The surface this antibody Fv covers is mostly loops and strands, with hydrophobic side chains set among several arginines. It belongs to a Sphingomonadales ribosome-associated heat shock protein implicated in recycling the 50S subunit.

Target sequence: MRLDRLLVYLRLARTRSRACAFIEEGHIRLNGRHVRRAKEEIGIGDILVLPWGDGVRIIEILSLPDRRGPPGMARSHYRELDRSAQSAIAPNQTDD

Starting design: VH: EVQLLESGGGLVQPGGSLRLSCAASGFTSSLYGMNWVRQAPGKGLEWVSSIFKSGGSTYYADSVKGRFTISRDNSKNTLYLQMNSLRAEDTAVYYCAGGDSAGFMDVWGQGTTVTVSS VL: DIQMTQSPSSLSASVGDRVTITCRSSQRVLIWLNWYQQKPGKAPKLLIFVASNLHSGVPSRFRGSGSETDFTLTISGLQPEDSATYYCQQDFSDPYTFGGGTKVEIK

Structure prediction before any mutation:
Amino acid sequence: MRLDRLLVYLRLARTRSRACAFIEEGHIRLNGRHVRRAKEEIGIGDILVLPWGDGVRIIEILSLPDRRGPPGMARSHYRELDRSAQSAIAPNQTDD
Amino acid sequence: EVQLLESGGGLVQPGGSLRLSCAASGFTSSLYGMNWVRQAPGKGLEWVSSIFKSGGSTYYADSVKGRFTISRDNSKNTLYLQMNSLRAEDTAVYYCAGGDSAGFMDVWGQGTTVTVSS
Amino acid sequence: DIQMTQSPSSLSASVGDRVTITCRSSQRVLIWLNWYQQKPGKAPKLLIFVASNLHSGVPSRFRGSGSETDFTLTISGLQPEDSATYYCQQDFSDPYTFGGGTKVEIK
């Protein structure tokens, strides 16, 4: 599945155009390397690192969406990986 | 616990060859971004080479390009650095470094020493 | 190639001081800058990743900031165990270059 489409379907980018720009500027790391092609292929088990607020989100793809669904459905397609101590499945985000 | 252990360092003459190994334990399939970083005596860190999981994309510092080859054997969880046409300026401690699927250098080995001298 | 310039090359400070180390890249690296701590005779340790994110187990007195080309590592309330050499490194574009290092000593 194309990375730019995936970002939109998972609600990690608002539009395909924004997703493309974000990828092409090198903001996204896929499986440990920076990618710059919006059409980059992504599949189940792949790991994305993307800037989010002042930090990063690290997500593993669990399944591929077939459309842009509601927020809860979007989140069911991936899980957060937490690099902080003691956390097993905590988001890398704190509410303000 | 993830551990990295380098081996294969030693004394070699200029023009010679060595192969460094880095054995990974504690995670078997997560060599997403693995690196060789070296440090000459009394000097700073110098990135040498990287290899990524997807398709074996390899990258090299200009100072080693054409002489060094990074590779990995996923069945042995081992990273290699083949060093050919060695020069005195290659004398350094060589570290293996890498991490989980996010690809940062979370884990470092203890280093293996390469001395290139006549 | 992207050159990484660290400043200062060395400093001496007292326990409890606030210490600031800067790192400047010759080209934009966005936020893709890491900081490492190295004590004599030891391998480096990842301290901060992606400009400002503390690695697991790193004390909160360490803070990273900056973007694009200008980055800062701050130690607020310097401790004796912080005596080390600190390196920045960009991993945005190969070659993934390190800065020259900053040696921090306790006086």

Every structure here, and every rise, fall or tie in binding, is a computed estimate, not a measurement. Numbering is sequential along each chain. Binder residues carry VH or VL, and all others are the target's. Each variant is built on and compared with the best design so far, the parent sequence.

We begin with tryptophan in place of VH Asp100, arginine in place of VH Ser101 and VH Ala102, and tyrosine in place of VL Phe92. The aspartate pairs with Arg83, the serine grazes Ile47 and Leu81, the alanine touches Ile58, and the phenylalanine lies against Gly26, His34 and Arg36. If these edits are applied, binding is predicted to fall sharply. No reliable complex emerges, perhaps because positive charge is added against an arginine-rich face.

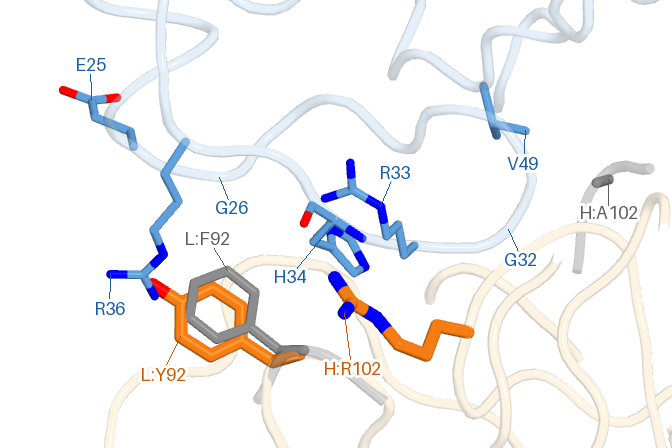
Arginine at VH 102 and tyrosine at VL 92, overlaid on the parent pose near Gly26, Arg33, Arg36 and Val49, with old side chains gray, new ones orange and target residues blue. Each close-up shows one of several predicted models, with close polar atoms joined by dashes; some don't hold up in repeat predictions, and the text doesn't count them.

Next come asparagine in place of VH Ser101, isoleucine in place of VH Phe104, tyrosine in place of VL Phe49 and arginine in place of VL Ser52. The phenylalanines contact Arg29 and Val49 (VH) and Arg83 (VL), while VL Ser52 hydrogen-bonds to the Asp54 backbone. The set is computed to be strongly unfavorable. The binder's placement is uncertain, so contacts offer no explanation.

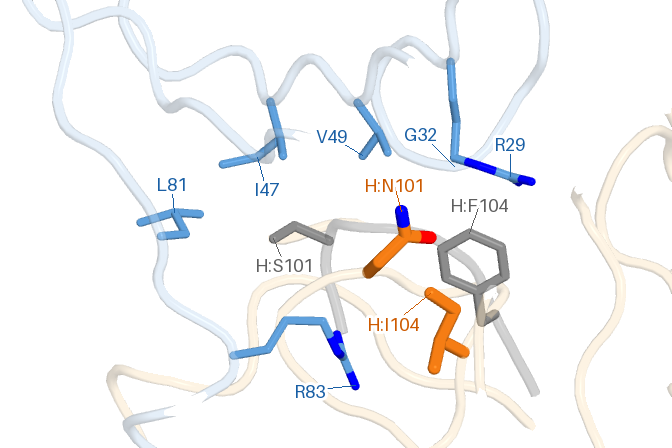
Asparagine at VH 101 and isoleucine at VH 104, with Arg29, Ile47 and Val49.

Consider tryptophan in place of VH Phe104, phenylalanine in place of VL Trp32 and leucine in place of VL Phe92. VL Trp32 hydrogen-bonds to the Gly26 backbone and rests against His27, Arg29, His34, Val49 and Pro51. This variant is dropped, with far weaker predicted binding. It docks ambiguously, and losing the broad indole ring is one plausible cause.

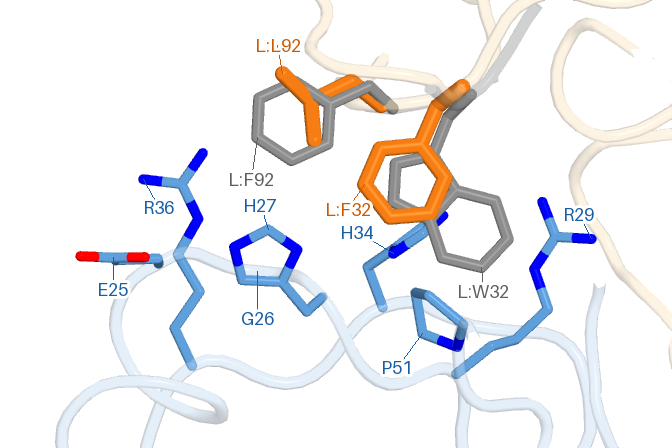
Phenylalanine at VL 32 and leucine at VL 92, overlaid on the parent pose near Gly26, His27, Arg29 and His34.

Now take tyrosine in place of VL Trp32, tryptophan in place of VH Tyr32, which touches Asn31 and Ile47, and alanine in place of VH Ser54, which brushes Arg33. Predicted affinity turns out much lower, again without a dependable structure. Both replacements of VL Trp32 fare badly, although neither is tested alone.

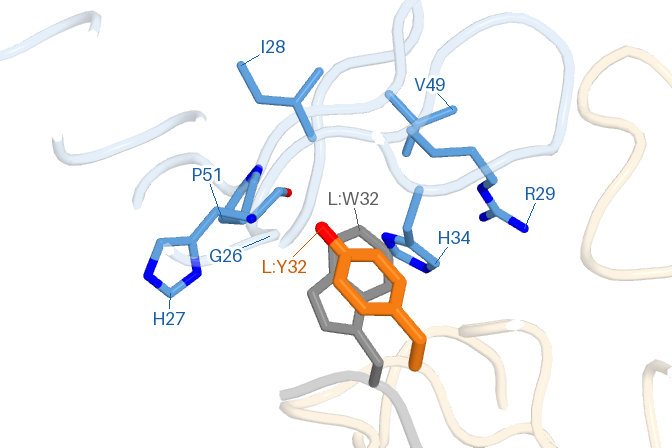
Tyrosine at VL 32, with Gly26, His27, Arg29, His34, Val49 and Pro51.

Another variant has serine in place of VH Gly33, alanine in place of VH Gly103 and tyrosine in place of VL Phe92. The first glycine has no lasting target contact, and the second skims Arg29 and Gly32. The set is predicted to outperform the parent sequence, and all three edits carry forward. The tyrosine keeps its ring against Gly26 and Arg36 and gains hydrogen bonds to the Glu25 backbone and, through its own backbone, to Arg36. The serine and alanine contact little or nothing, but replacing glycines may stiffen their loops, so credit cannot be assigned.

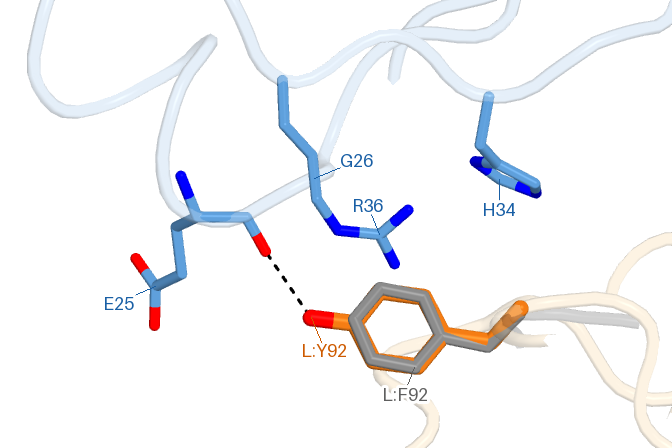
Tyrosine at VL 92, with Glu25, Gly26, His34 and Arg36.

Now try histidine in place of VH Asp100, glutamate in place of VH Phe104 and lysine in place of VL Ile31. The old residues respectively pair with Arg83, graze Arg29 and Gly32, and touch Pro51. With these edits, computed binding goes down steeply. The binder shifts, the histidine meets Gln86 and the lysine leaves Pro51. The glutamate's new salt bridge to Arg29 apparently cannot repay the losses.

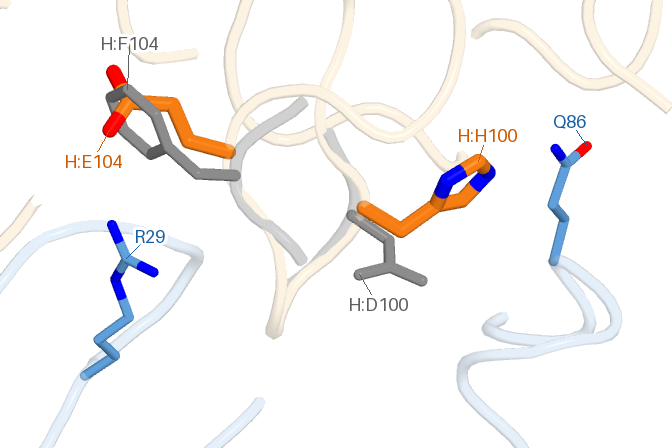
Histidine at VH 100 and glutamate at VH 104, with Arg29 and Gln86 and the parent overlaid on the new pose.

The next set is glycine in place of VH Ala102, asparagine in place of VL Asp91, and arginine in place of VL His55 and VL Tyr92. The alanine contacts Arg29, Ile58 and Arg83, the aspartate pairs with Arg29, the histidine grazes Arg83, and the tyrosine spans Glu25 to Arg36. This is highly unfavorable for predicted binding. No trustworthy pose is found, and charge repulsion is a reasonable suspect.

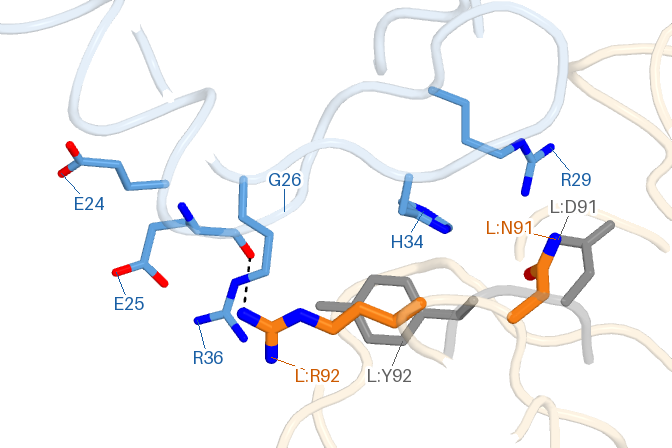
Arginine at VL 92 and asparagine at VL 91, with Glu25, Arg29, His34 and Arg36.

Take isoleucine in place of VH Tyr32, whose ring sits on Asn31 and Ile47. This variant is set aside, as it is expected to bind far worse. Isoleucine reaches the same residues, but contacts rearrange elsewhere, and VL Trp32 loses its hydrogen bond to Gly26. An aromatic ring here may help seat the whole binder.

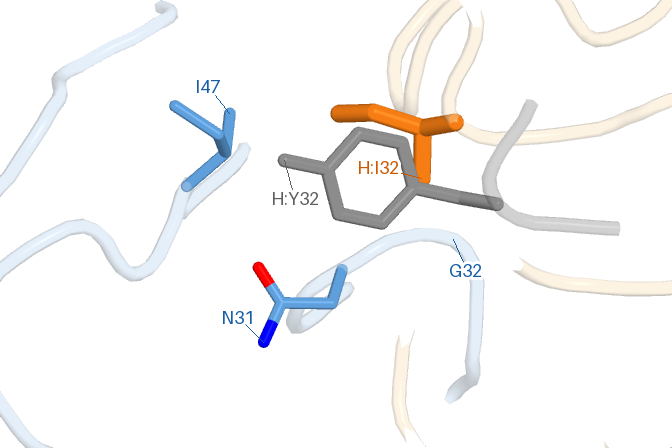
Isoleucine at VH 32, with Asn31, Gly32 and Ile47.

Now combine threonine in place of VH Ser54, leucine in place of VL Phe49 and arginine in place of VL Tyr92. The old residues lie near Asn31, against Arg83 and against Arg36, respectively. Modelled affinity comes out far lower. The pose moves, and although the arginine keeps the Glu25 hydrogen bond, it sits close to Arg36, which probably repels it.

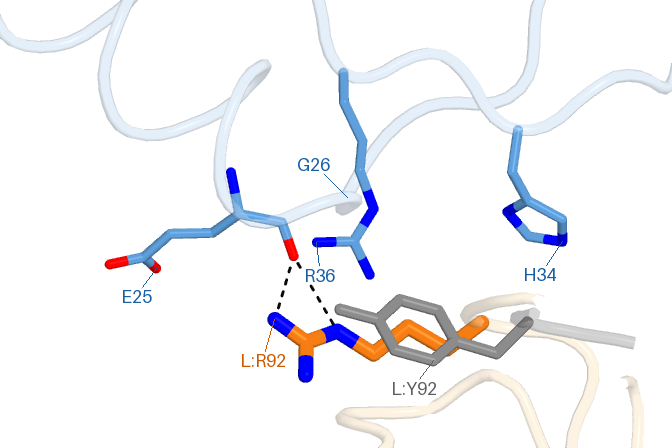
Arginine at VL 92, with Glu25, Gly26, His34 and Arg36.

What about glutamate in place of VL Tyr92, the ring covering Gly26 and Arg36? It is predicted to underperform the parent sequence by a wide margin. A salt bridge to Arg36 forms, but the ring packing and the Glu25 bond disappear. Complementary charge seems a poor substitute for a flat surface here.

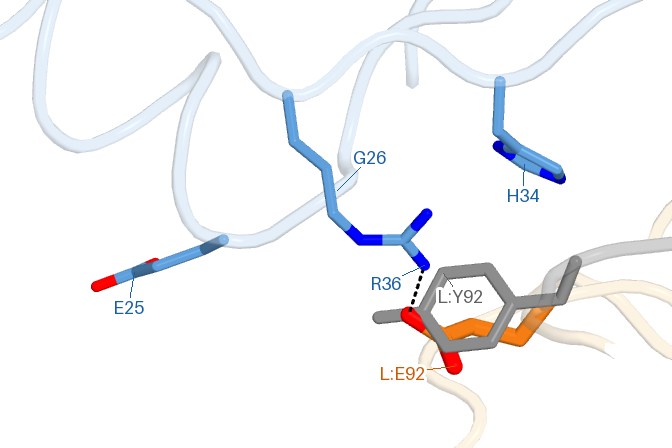
Glutamate at VL 92, with Glu25, Gly26, His34 and Arg36.

Next we put phenylalanine in place of both VH Tyr32 and VL Tyr92, and glutamine in place of VL Asn53, which grazes Val56. The tyrosines contact Asn31 and Ile47 (VH) and Glu25, Gly26 and Arg36 (VL). If these edits are made, predicted binding stays about flat, and the parent sequence is retained. The Ile47 contact and Glu25 bond go, while glutamine settles against Val56. The rings may matter more than their hydroxyls, though glutamine could be masking a loss.

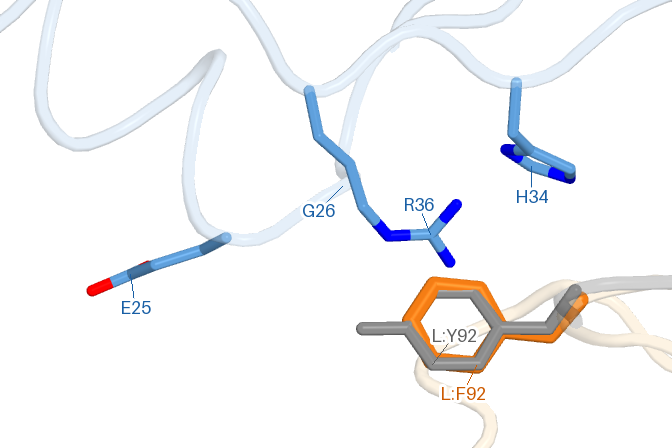
Phenylalanine at VL 92, with Glu25, Gly26, His34 and Arg36.

Consider proline in place of VH Ala103, asparagine in place of VH Asp106, tyrosine in place of VL Arg28 and histidine in place of VL Tyr92. The alanine skims Arg29 and Arg83, the aspartate pairs with Arg83, and both VL residues reach Glu25. The combination is modelled as very unfavorable. No clear binding mode appears, and either the lost charge or a loop distorted by proline could contribute.

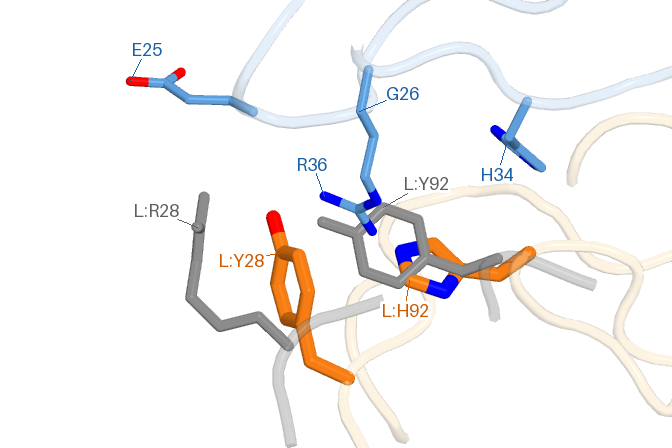
Histidine at VL 92 and tyrosine at VL 28, with Glu25, Gly26 and Arg36.

Now take tryptophan in place of VL Tyr92, with its contacts to Glu25, Gly26 and Arg36. This variant is dropped for weaker predicted binding. The indole touches Gly26, His34 and Arg36 but misses the Glu25 bond. Since phenylalanine also lacks that bond and seems tolerated, extra bulk may be the problem.

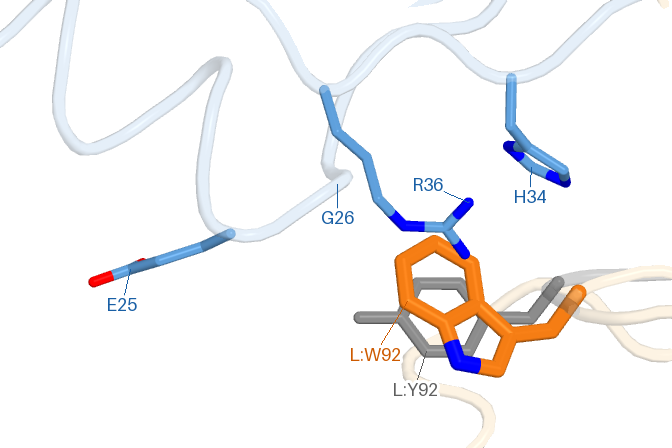
Tryptophan at VL 92, with Glu25, Gly26, His34 and Arg36.

Another set has alanine in place of VL Ile31, phenylalanine in place of VL His55 and proline in place of VL Ser93. The isoleucine rests on Pro51, while the histidine and serine lightly touch Arg83 and Arg36, respectively. Computed affinity proves much lower. Phenylalanine meets Arg83, but the Pro51 contact goes and VL Tyr92 releases Glu25 and Arg36, possibly because the neighboring proline reshapes its loop.

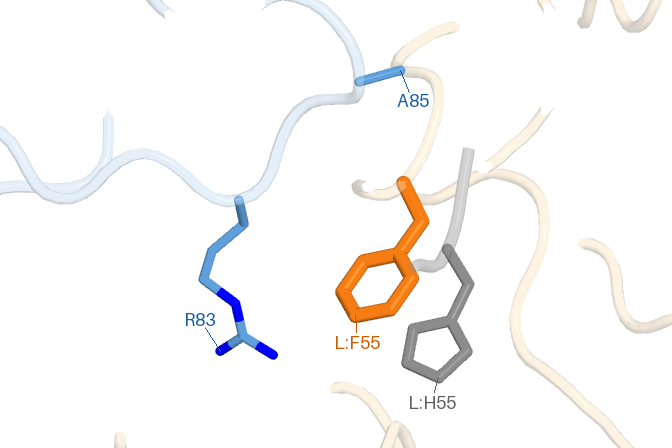
Phenylalanine at VL 55, with Arg83 and Ala85.

Now combine tyrosine in place of VH Phe52, aspartate in place of VH Gly55, valine in place of VH Ser101 and glutamine in place of VL Asn53. The phenylalanine lies on Gly32 and Arg33, the glycine has no stable contact, the serine touches Ile47, and the asparagine grazes Val56. The set is predicted to outperform the parent sequence and carries forward whole. Tyrosine keeps the old ring contacts, aspartate pairs with Arg33, valine reaches both Ile47 and Ile58, and glutamine touches Gly55. Added hydrophobic packing and charge pairing are both plausible contributors.

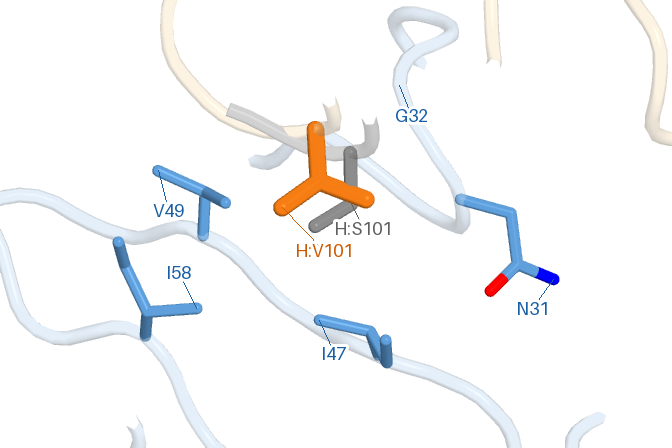
Valine at VH 101, with Ile47, Val49 and Ile58.

Take glycine in place of VL Tyr92, whose side chain now engages Glu25 and Gly26. If this edit is applied, binding is expected to go down. Only the backbone hydrogen bond to Arg36 survives at this position, suggesting that the side chain makes a contribution of its own.

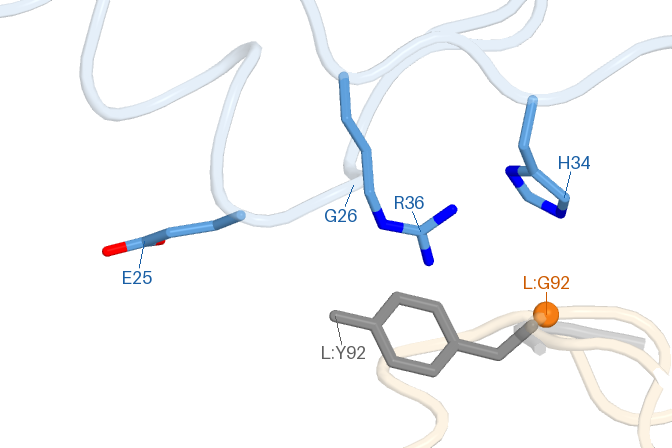
Glycine at VL 92, with Glu25, Gly26, His34 and Arg36.

Consider asparagine in place of VL His55, which in this parent sequence hydrogen-bonds to Arg83. The edit is favorable for predicted binding and is kept. Asparagine bonds to the same arginine, so the contacts do not explain the gain. A small amide that cannot become positively charged may simply suit this neighbor.

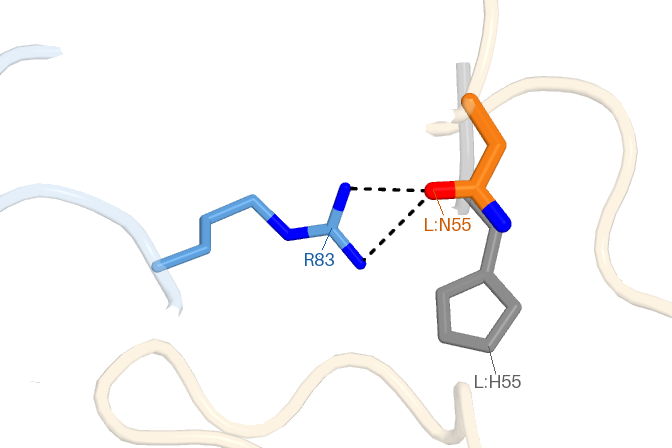
Asparagine at VL 55, with Arg83.

That variant is the best overall and is predicted to bind far better than the starting design. It carries VH Ser33, VH Tyr52, VH Asp55, VH Val101, VH Ala103, VL Gln53, VL Asn55 and VL Tyr92.

Final design: VH: EVQLLESGGGLVQPGGSLRLSCAASGFTSSLYSMNWVRQAPGKGLEWVSSIYKSDGSTYYADSVKGRFTISRDNSKNTLYLQMNSLRAEDTAVYYCAGGDVAAFMDVWGQGTTVTVSS VL: DIQMTQSPSSLSASVGDRVTITCRSSQRVLIWLNWYQQKPGKAPKLLIFVASQLNSGVPSRFRGSGSETDFTLTISGLQPEDSATYYCQQDYSDPYTFGGGTKVEIK

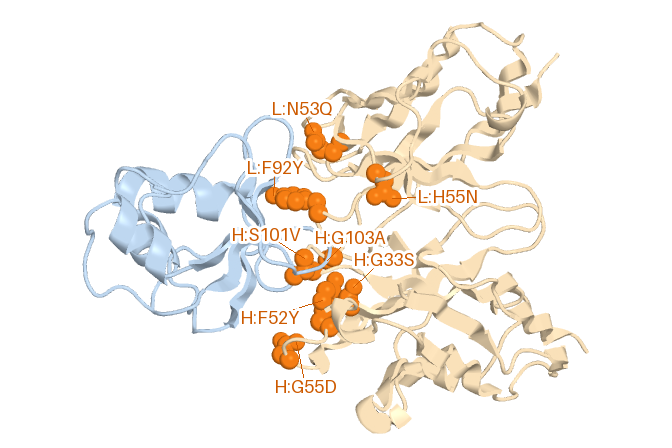
The whole final complex, with the target pale blue, the binder pale orange and side chains that differ from the start as orange spheres.

What does this target want? The predictions favor acidic and polar partners for its arginines: VH Asp100, VH Asp106 and VL Asn55 at Arg83, and VL Asp91 at Arg29. In the final model, Arg33 pairs with VL Asp94 rather than VH Asp55. They also favor compact hydrophobic side chains at VH 101 and VH 102 against Ile47, Val49 and Ile58, with VL Ile31 on Pro51 and VL Trp32 spanning Arg29 to Pro51. Most of these preferences rest on contacts and grouped edits.

Single edits give firmer support to asparagine over histidine at VL 55, tyrosine over isoleucine at VH 32, and tyrosine at VL 92, where phenylalanine also seems acceptable. The predictions argue against adding positive charge near the arginines, enlarging or removing the VL 92 ring, and trading that ring for a salt bridge.